Engineer: The target is the RepB-like DNA primase domain-containing protein from Hyphomicrobiales.

Target sequence: MSLGIAADTSAAISFLEAVHSDGLWSLTAIKPTGGPPTGKVFTPAEREQAVGWIDALQGVAGLYYSVNEVRPDFRGVKATKADIVAAHYAHVDIDHLDGLERLRIYKLPPSLIVFSGGGYQAFWKFAEPTTDLERVERINRQLAADLGGDNCHNIDRIMRLPGTINLPNAKKRKAGRAPMLAYVVEGI

Starting minibinder: MLTPEERYRKARRAGQKLAYQFIKEEAKAQGKTKLDVLEEFWGNIGSKSKEFLKEKIEEEEKKE

In silico complex, binder last:
């Protein structure tokens, strides 16, 4: 029998508590084959509810979170740019397995690195949260250019939630991709 | 007012309902049974939710 992997919902919650300690946890669920997103919003005070919801979807759906701070009354699915009020980090998504090496030699050491199952995501914490979101997108675009990231600069970006299972679609499974646990490589 | 445990259970049930819906949609799109889809995604993953979903699928298929 092939070795199984285990979901780590506790790690997912710890991550959310670290990066969205005071704001909303705007979570998105998407089928491995794609399709319309769905989701649910939690506050940190609702951590037990988030545990239950995340656990129920582990291994069935891709689970993502909104990287930037959403407006406190947001209750929709997958926040748009109009719903974003602040950024605490610049970010990049490098969809290549050599992304960790690129990040470790980069001139600006990241605050946080996440293995997403297919590559690496990295975050640089601002000294203070910023509402200058156009500047954040310019910074993110430059990070992508420097590091070989792709079309990931948008302020309404969702990212794979660490502690959750990245499920390949049918095409990737035929190419040999297995389910992978996303996890924090360093930081936090 | 719901207790913390009742809120947890409500959120878990909402997630389980969504998981079942995703499996059903994928089965239809792929021309596979719901059990085939569940095993394809969860075959290598140990979880209490896998057993719950398997039982729910079996119950619903007996009605069909």
């Amino acid at each position: 029998m092939s070795l199984g992997i285990a979901a780590d919902t506790s790690a997912a919650i710890s991550f959310l508590e670290a990066v969205h300690s005071d704001g909303l946890w705007s979570l998105t669920a998407i089928k491995p084959t794609g399709g319309p997103p769905t989701g649910k919003v939690f506050t940190p005070a609702e951590r037990e509810q988030a545990v239950g919801w995340i656990d129920a979807l582990q291994g069935v759906a891709g689970l993502y979170y909104s990287v930037n701070e959403v407006r406190p009354d947001f209750r929709g699915v997958k926040a748009t740019k109009a719903d974003i009020v602040a950024a605490h980090y610049a970010h990049v998504d490098i969809d290549h397995l050599d992304g960790l090496e690129r990040l470790r030699i980069y001139k600006l050491p990241p605050s946080l690195i996440v293995f997403s199952g297919g590559g690496y995501q990295a975050f640089w914490k601002f000294a203070e949260p910023t509402t200058d979101l156009e500047r954040v997108e310019r910074i993110n675009r430059q990070l992508a250019a420097d590091l070989g990231g792709d079309n990931c600069h948008n302020i309404d970006r969702i990212m794979r939630l660490p502690g959750t299972i990245n499920l390949p679609n049918a095409k990737k499974r035929k190419a040999g991709r297995a389910p992978m646990l996303a996890y924090v490589v360093e930081g936090i | 007012m719901l207790t913390p445990e009742e809120r947890y259970r409500k959120a878990r049930r909402a997630g389980q309902k969504l998981a079942y819906q995703f499996i059903k949609e994928e089965a239809k799109a792929q021309g596979k049974t719901k059990l085939d889809v569940l095993e394809e995604f969860w075959g290598n993953i140990g979880s209490k939710s896998k057993e719950f979903l398997k039982e729910k699928i079996e119950e619903e298929e007996k009605k069909e």

Analyst: None of these binders has been made or assayed; every structure and binding effect is computed.

Engineer: Binder F22 rests against target A29, K31, T38 and A61. After F22L, is predicted binding tighter or looser?

Analyst: Apparently neither, so the starting sequence remains the working design. Leucine keeps only K31, whose salt bridge shifts from binder E25 to E26. A smaller hydrophobic residue seems adequate here.

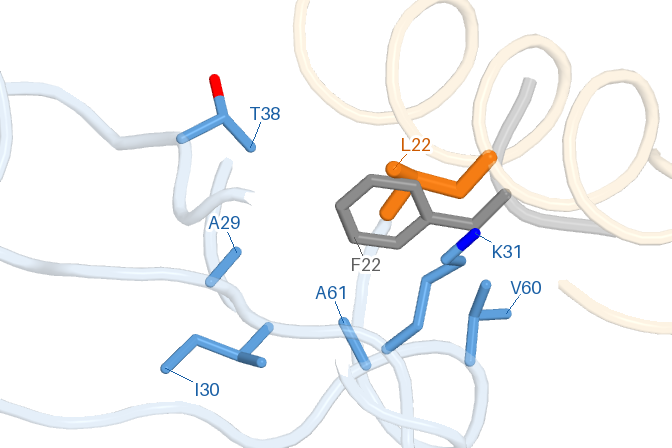
F22L near target A29, K31, T38 and A61, with the old side chain gray, the new one orange and target residues blue. Each close-up shows one of several predicted models, with close polar atoms joined by dashes; a bond that most other predictions lack is treated as absent in the text.

Engineer: R12, in the binder's first helix, lies against target G52. Does R12E make a better or worse binder?

Analyst: A better one, by prediction, and it becomes the working design. Glutamate still meets G52, while binder E40 loses its salt bridge to target R173. These contacts don't explain the gain.

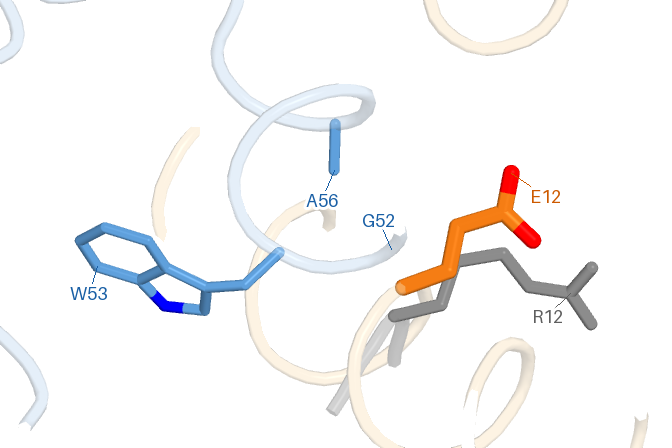
R12E beside target G52, W53 and A56.

Engineer: In that helix, A14 grazes target W53, A19 touches V60, and F22 covers the patch around K31. Does combining A14S, A19D and F22M gain or lose affinity?

Analyst: It loses a great deal in the prediction, with no reliable binding pose. Pressing a charged aspartate against hydrophobic V60 could be costly, but the three effects can't be separated.

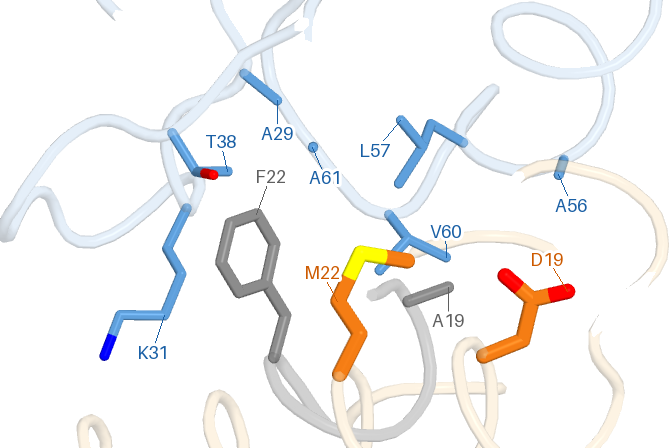
F22M and A19D overlaid on the earlier pose, near target K31, T38, L57 and V60.

Engineer: Binder W42 sits on target G59 and V60, N44 skims residues including I5 and P179, and S49 brushes D55 and A56. Up, down or flat for W42R, N44I and S49T together?

Analyst: Predicted binding goes far down, and the binder has no dependable placement. Trading a large aromatic ring for a charge might be responsible, though this variant can't establish that.

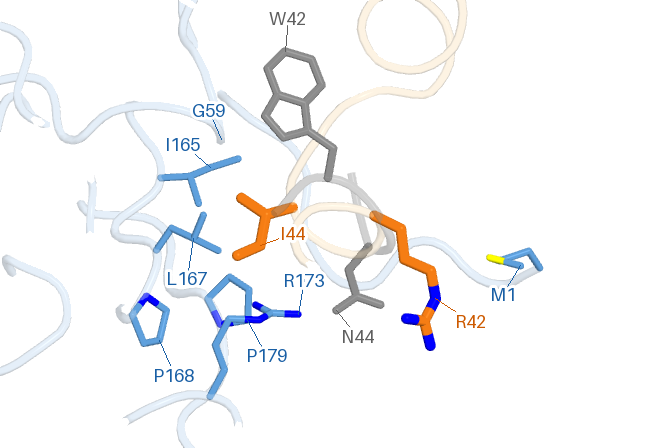
N44I and W42R overlaid on the earlier pose, near target G59, I165 and P179.

Engineer: Binder E26 touches target T33 and hydrogen-bonds to it. Does E26Q weaken the binder?

Analyst: Yes, it is predicted to be much weaker, with no trustworthy pose. Glutamine is similar in size and can still hydrogen-bond, so the missing negative charge may matter, perhaps because target K31 and R173 are nearby.

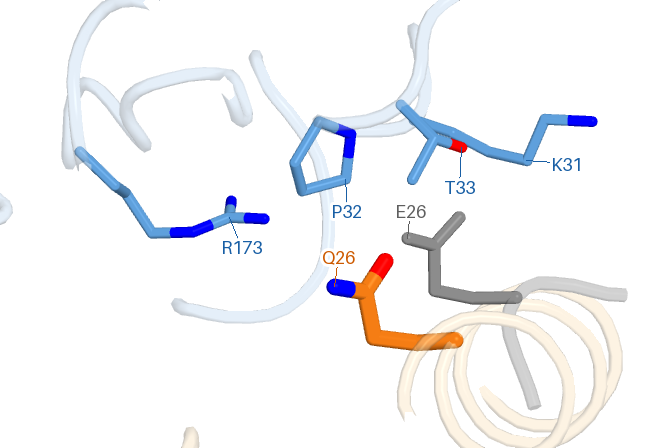
E26Q near target K31, P32, T33 and R173.

Engineer: S49, in the binder's third helix, only brushes target D55 and A56. With S49F alone, does it bind more or less avidly?

Analyst: Far less avidly, the modelling suggests, and no convincing complex forms. There may be too little room for a phenyl ring against this target helix.

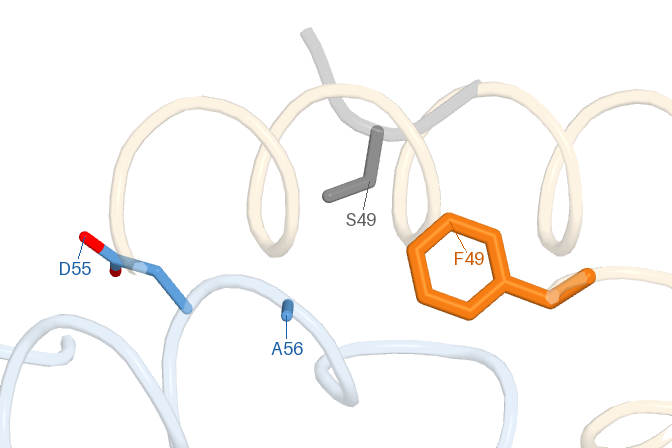
S49F overlaid on the earlier pose, beside target D55 and A56.

Engineer: F41, in the binder's second helix, currently leans on target P32. Is F41K better or worse?

Analyst: Better, as computed, so it joins R12E in the working design. Lysine lies against target V60, and binder Y8 picks up target E48. Meanwhile, binder W42 leaves G59 and V60, and binder E26 loses its hydrogen bond to T33. Lysine's flexible chain may suit this spot better than a rigid ring, though the contacts give no clear reason.

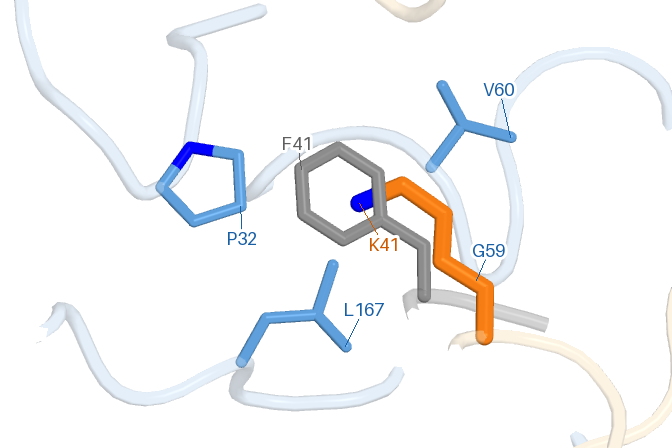
F41K among target P32, G59, V60 and L167.

Engineer: Binder E26 now touches target T33 without that hydrogen bond. Does E26Q gain or lose affinity in this background?

Analyst: Predicted affinity again drops steeply, leaving the pose uncertain. With no T33 hydrogen bond to lose, charge becomes the more plausible explanation.

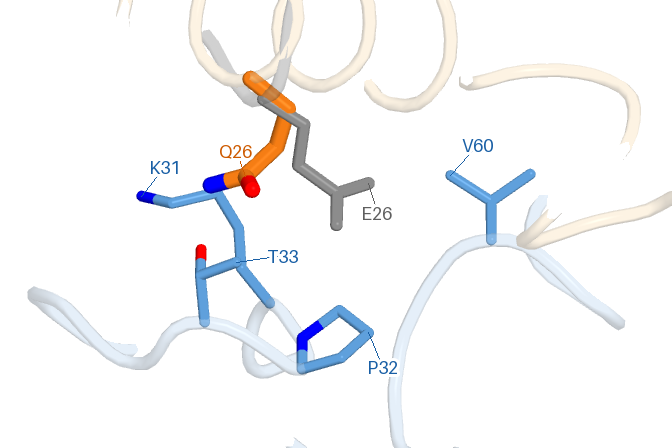
E26Q overlaid on the earlier pose, near target K31, P32 and T33.

Engineer: R7, early in the binder's first helix, rests on target Q49. Which way does R7E move binding?

Analyst: The prediction is flat, and the working design stands. Glutamate keeps the Q49 contact, binder Y8 shifts from target E48 to D55, and binder E25 leaves target K31. Neutral Q49 seems to accept either charge.

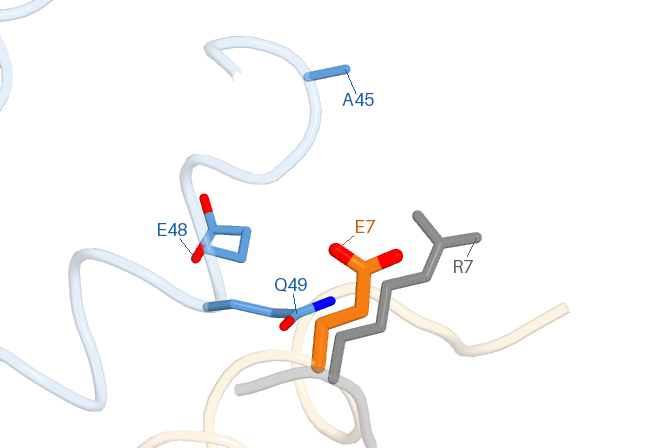
R7E beside target A45, E48 and Q49.

Engineer: Binder L18 nestles against target T38 and L57. Is L18F a weaker binder?

Analyst: Yes, much weaker in the model, with no settled pose. Both side chains are hydrophobic, so shape is the likely problem: this spot may fit leucine but not a broad ring.

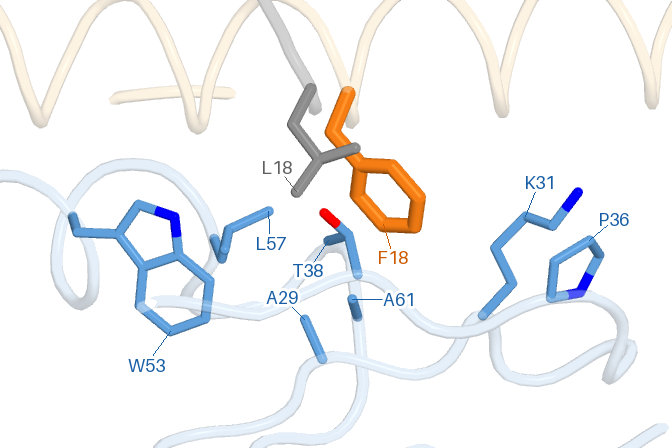
L18F near target T38, W53 and L57.

Engineer: K48, in the binder's third helix, makes no lasting target contact. Does K48S tighten or loosen binding?

Analyst: Predicted binding looks unchanged, and the substitution isn't kept. Serine just reaches target D55 and A56. Binder N44 and G46 gain hydrogen bonds to the backbone of target I5 and Q58, respectively, while binder Y8 loses target E48. Position 48 seems peripheral.

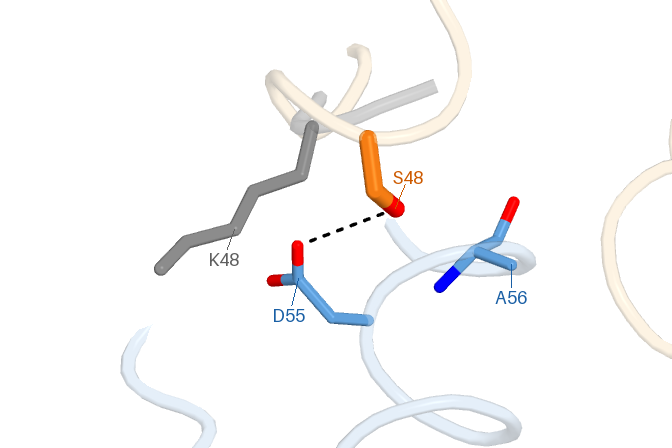
K48S near target D55 and A56.

Engineer: G46, in the loop after the binder's second helix, grazes target Q58. Better or worse with G46W?

Analyst: Far worse, according to the prediction. Tryptophan still only grazes Q58. Elsewhere, contacts form with target P32, T33 and P179, and others with E48 and K31 disappear, which doesn't explain so large a drop. The loop may need glycine's small size or backbone freedom.

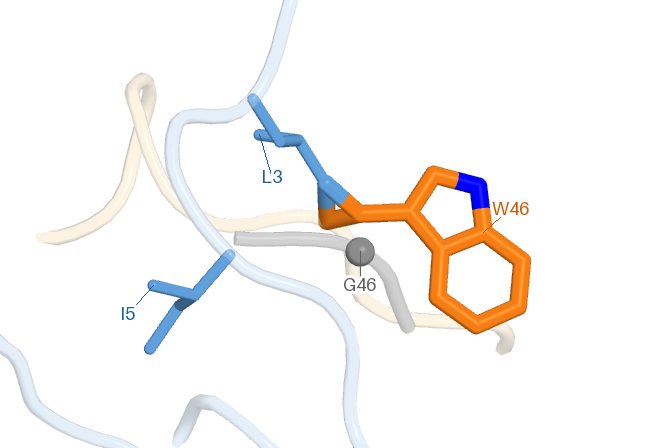
G46W near target L3 and I5.

Engineer: Q30, late in the binder's first helix, makes slight contact with target T33 and R173. Does Q30E gain or lose affinity?

Analyst: It gains predicted affinity and enters the working design. Glutamate settles against T33 and forms a salt bridge with R173, a charge pairing that glutamine can't provide and the likely benefit. Binder R7 also pairs with target E48, and binder K41 hydrogen-bonds to the target's V60 backbone, while binder Y8 and S49 lose packing against E48 and A56.

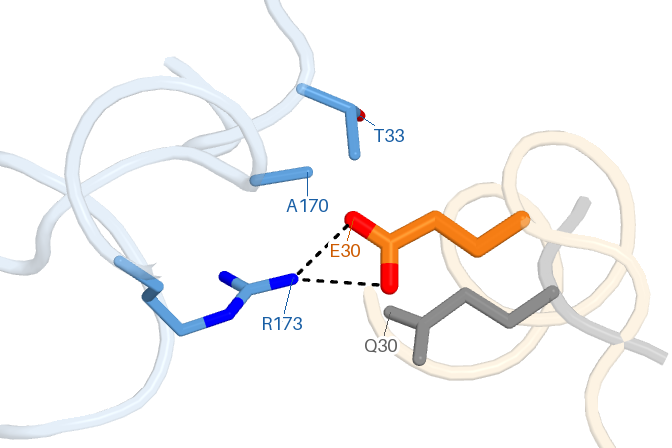
Q30E beside target T33, A170 and R173.

Engineer: Binder R7 now touches target E48 and Q49, N44 sits on P179, and S49 hydrogen-bonds to the A56 backbone. Up, down or flat for R7E, N44L and S49T?

Analyst: Up, in the prediction, and all three carry forward. Binder E7 trades the E48 salt bridge for a hydrogen bond to Q49, T49 keeps the A56 bond, and L44 reaches target I5 and I165 as well as P179. Leucine suits that hydrophobic patch, and R7E alone was neutral earlier, so N44L is a plausible contributor, but it isn't isolated.

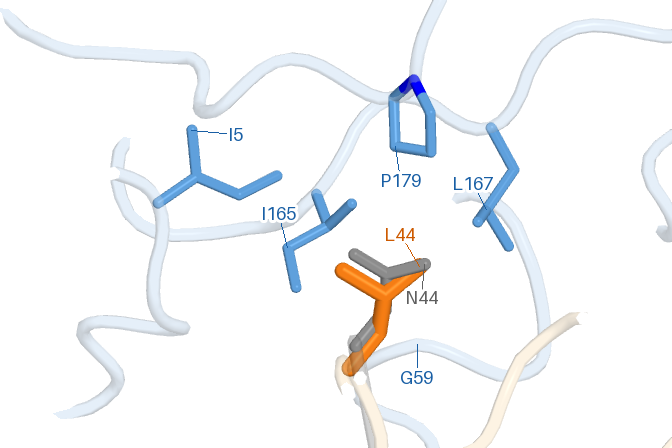
N44L among target I5, I165 and P179.

Engineer: Binder A11 touches target Q49, I23 touches V60, and E26 touches P32 and T33. Do A11S, I23P and E26Q together weaken binding?

Analyst: Yes, severely, by prediction, and no credible pose remains. Proline tends to break a helix, and E26Q was damaging by itself, so either could be enough. The effect of A11S is unknown.

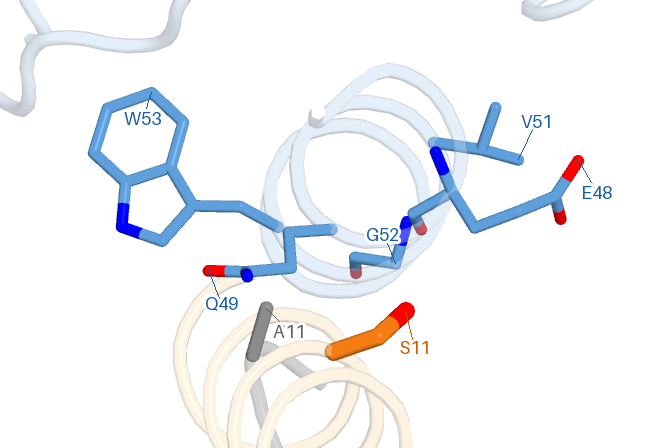
A11S overlaid on the earlier pose, near target E48, Q49 and G52.

Engineer: Binder A11 meets target Q49, E12 meets G52, and L18 meets T38 and L57. After A11I, E12Q and L18F, is binding more or less avid?

Analyst: Much less avid, the model suggests, and the binder docks differently. Its I11 lands on target K31 and T38, Q12 on A56 and L57, and F18 on P32, T33, L167 and N169. Added bulk may spoil the original fit, consistent with L18F alone, though the blame can't be divided.

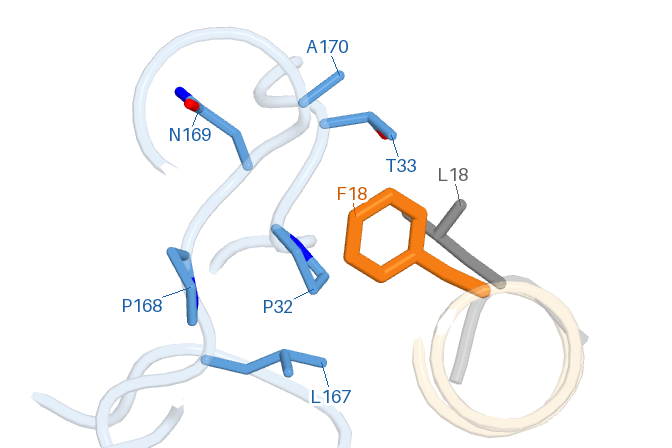
L18F with the binders superimposed, near target P32, T33, L167 and N169.

Engineer: Which design is best overall?

Analyst: The one carrying R7E, R12E, Q30E, F41K, N44L and S49T. It is predicted to bind far better than the start, with a confidently modelled interface.

Final sequence: MLTPEEEYRKAERAGQKLAYQFIKEEAKAEGKTKLDVLEEKWGLIGSKTKEFLKEKIEEEEKKE

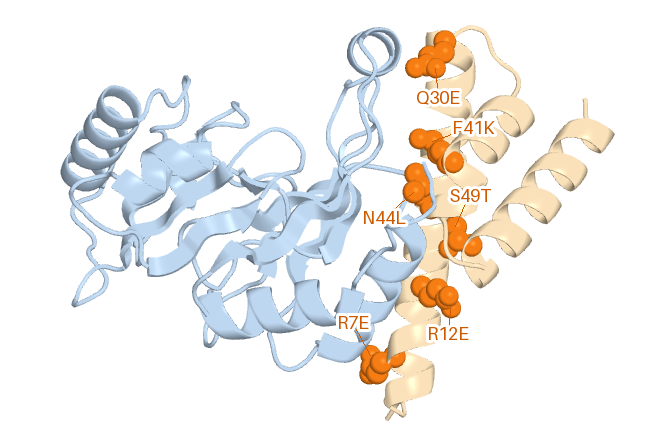
The final complex, with the target pale blue, the binder pale orange and side chains that differ from the start as orange spheres.

Engineer: What does this target want from a binder?

Analyst: The predictions favor a hydrophobic center on the binder's first helix: L18 against target T38 and L57, A19 and I23 against V60, and phenylalanine or leucine at 22 beside K31. Earlier in that helix, binder E7 and A11 meet target Q49, Y8 spans V51, G52 and D55, and glutamate is preferred to arginine at 12. At the far end, acidic side chains are favored, with binder E26 by target P32 and T33, and E30 paired with R173.

Beyond that helix, the best model places binder K41 at the target's V60 backbone, L44 on the I5, I165 and P179 patch, and a small hydroxyl-bearing residue at 49 beside A56.

The predictions argue against glutamine at binder position 26 and against the large aromatic rings tried at 18, 46 and 49. Aspartate at 19, proline at 23 and arginine at 42 also warrant caution, though each appeared only alongside other substitutions.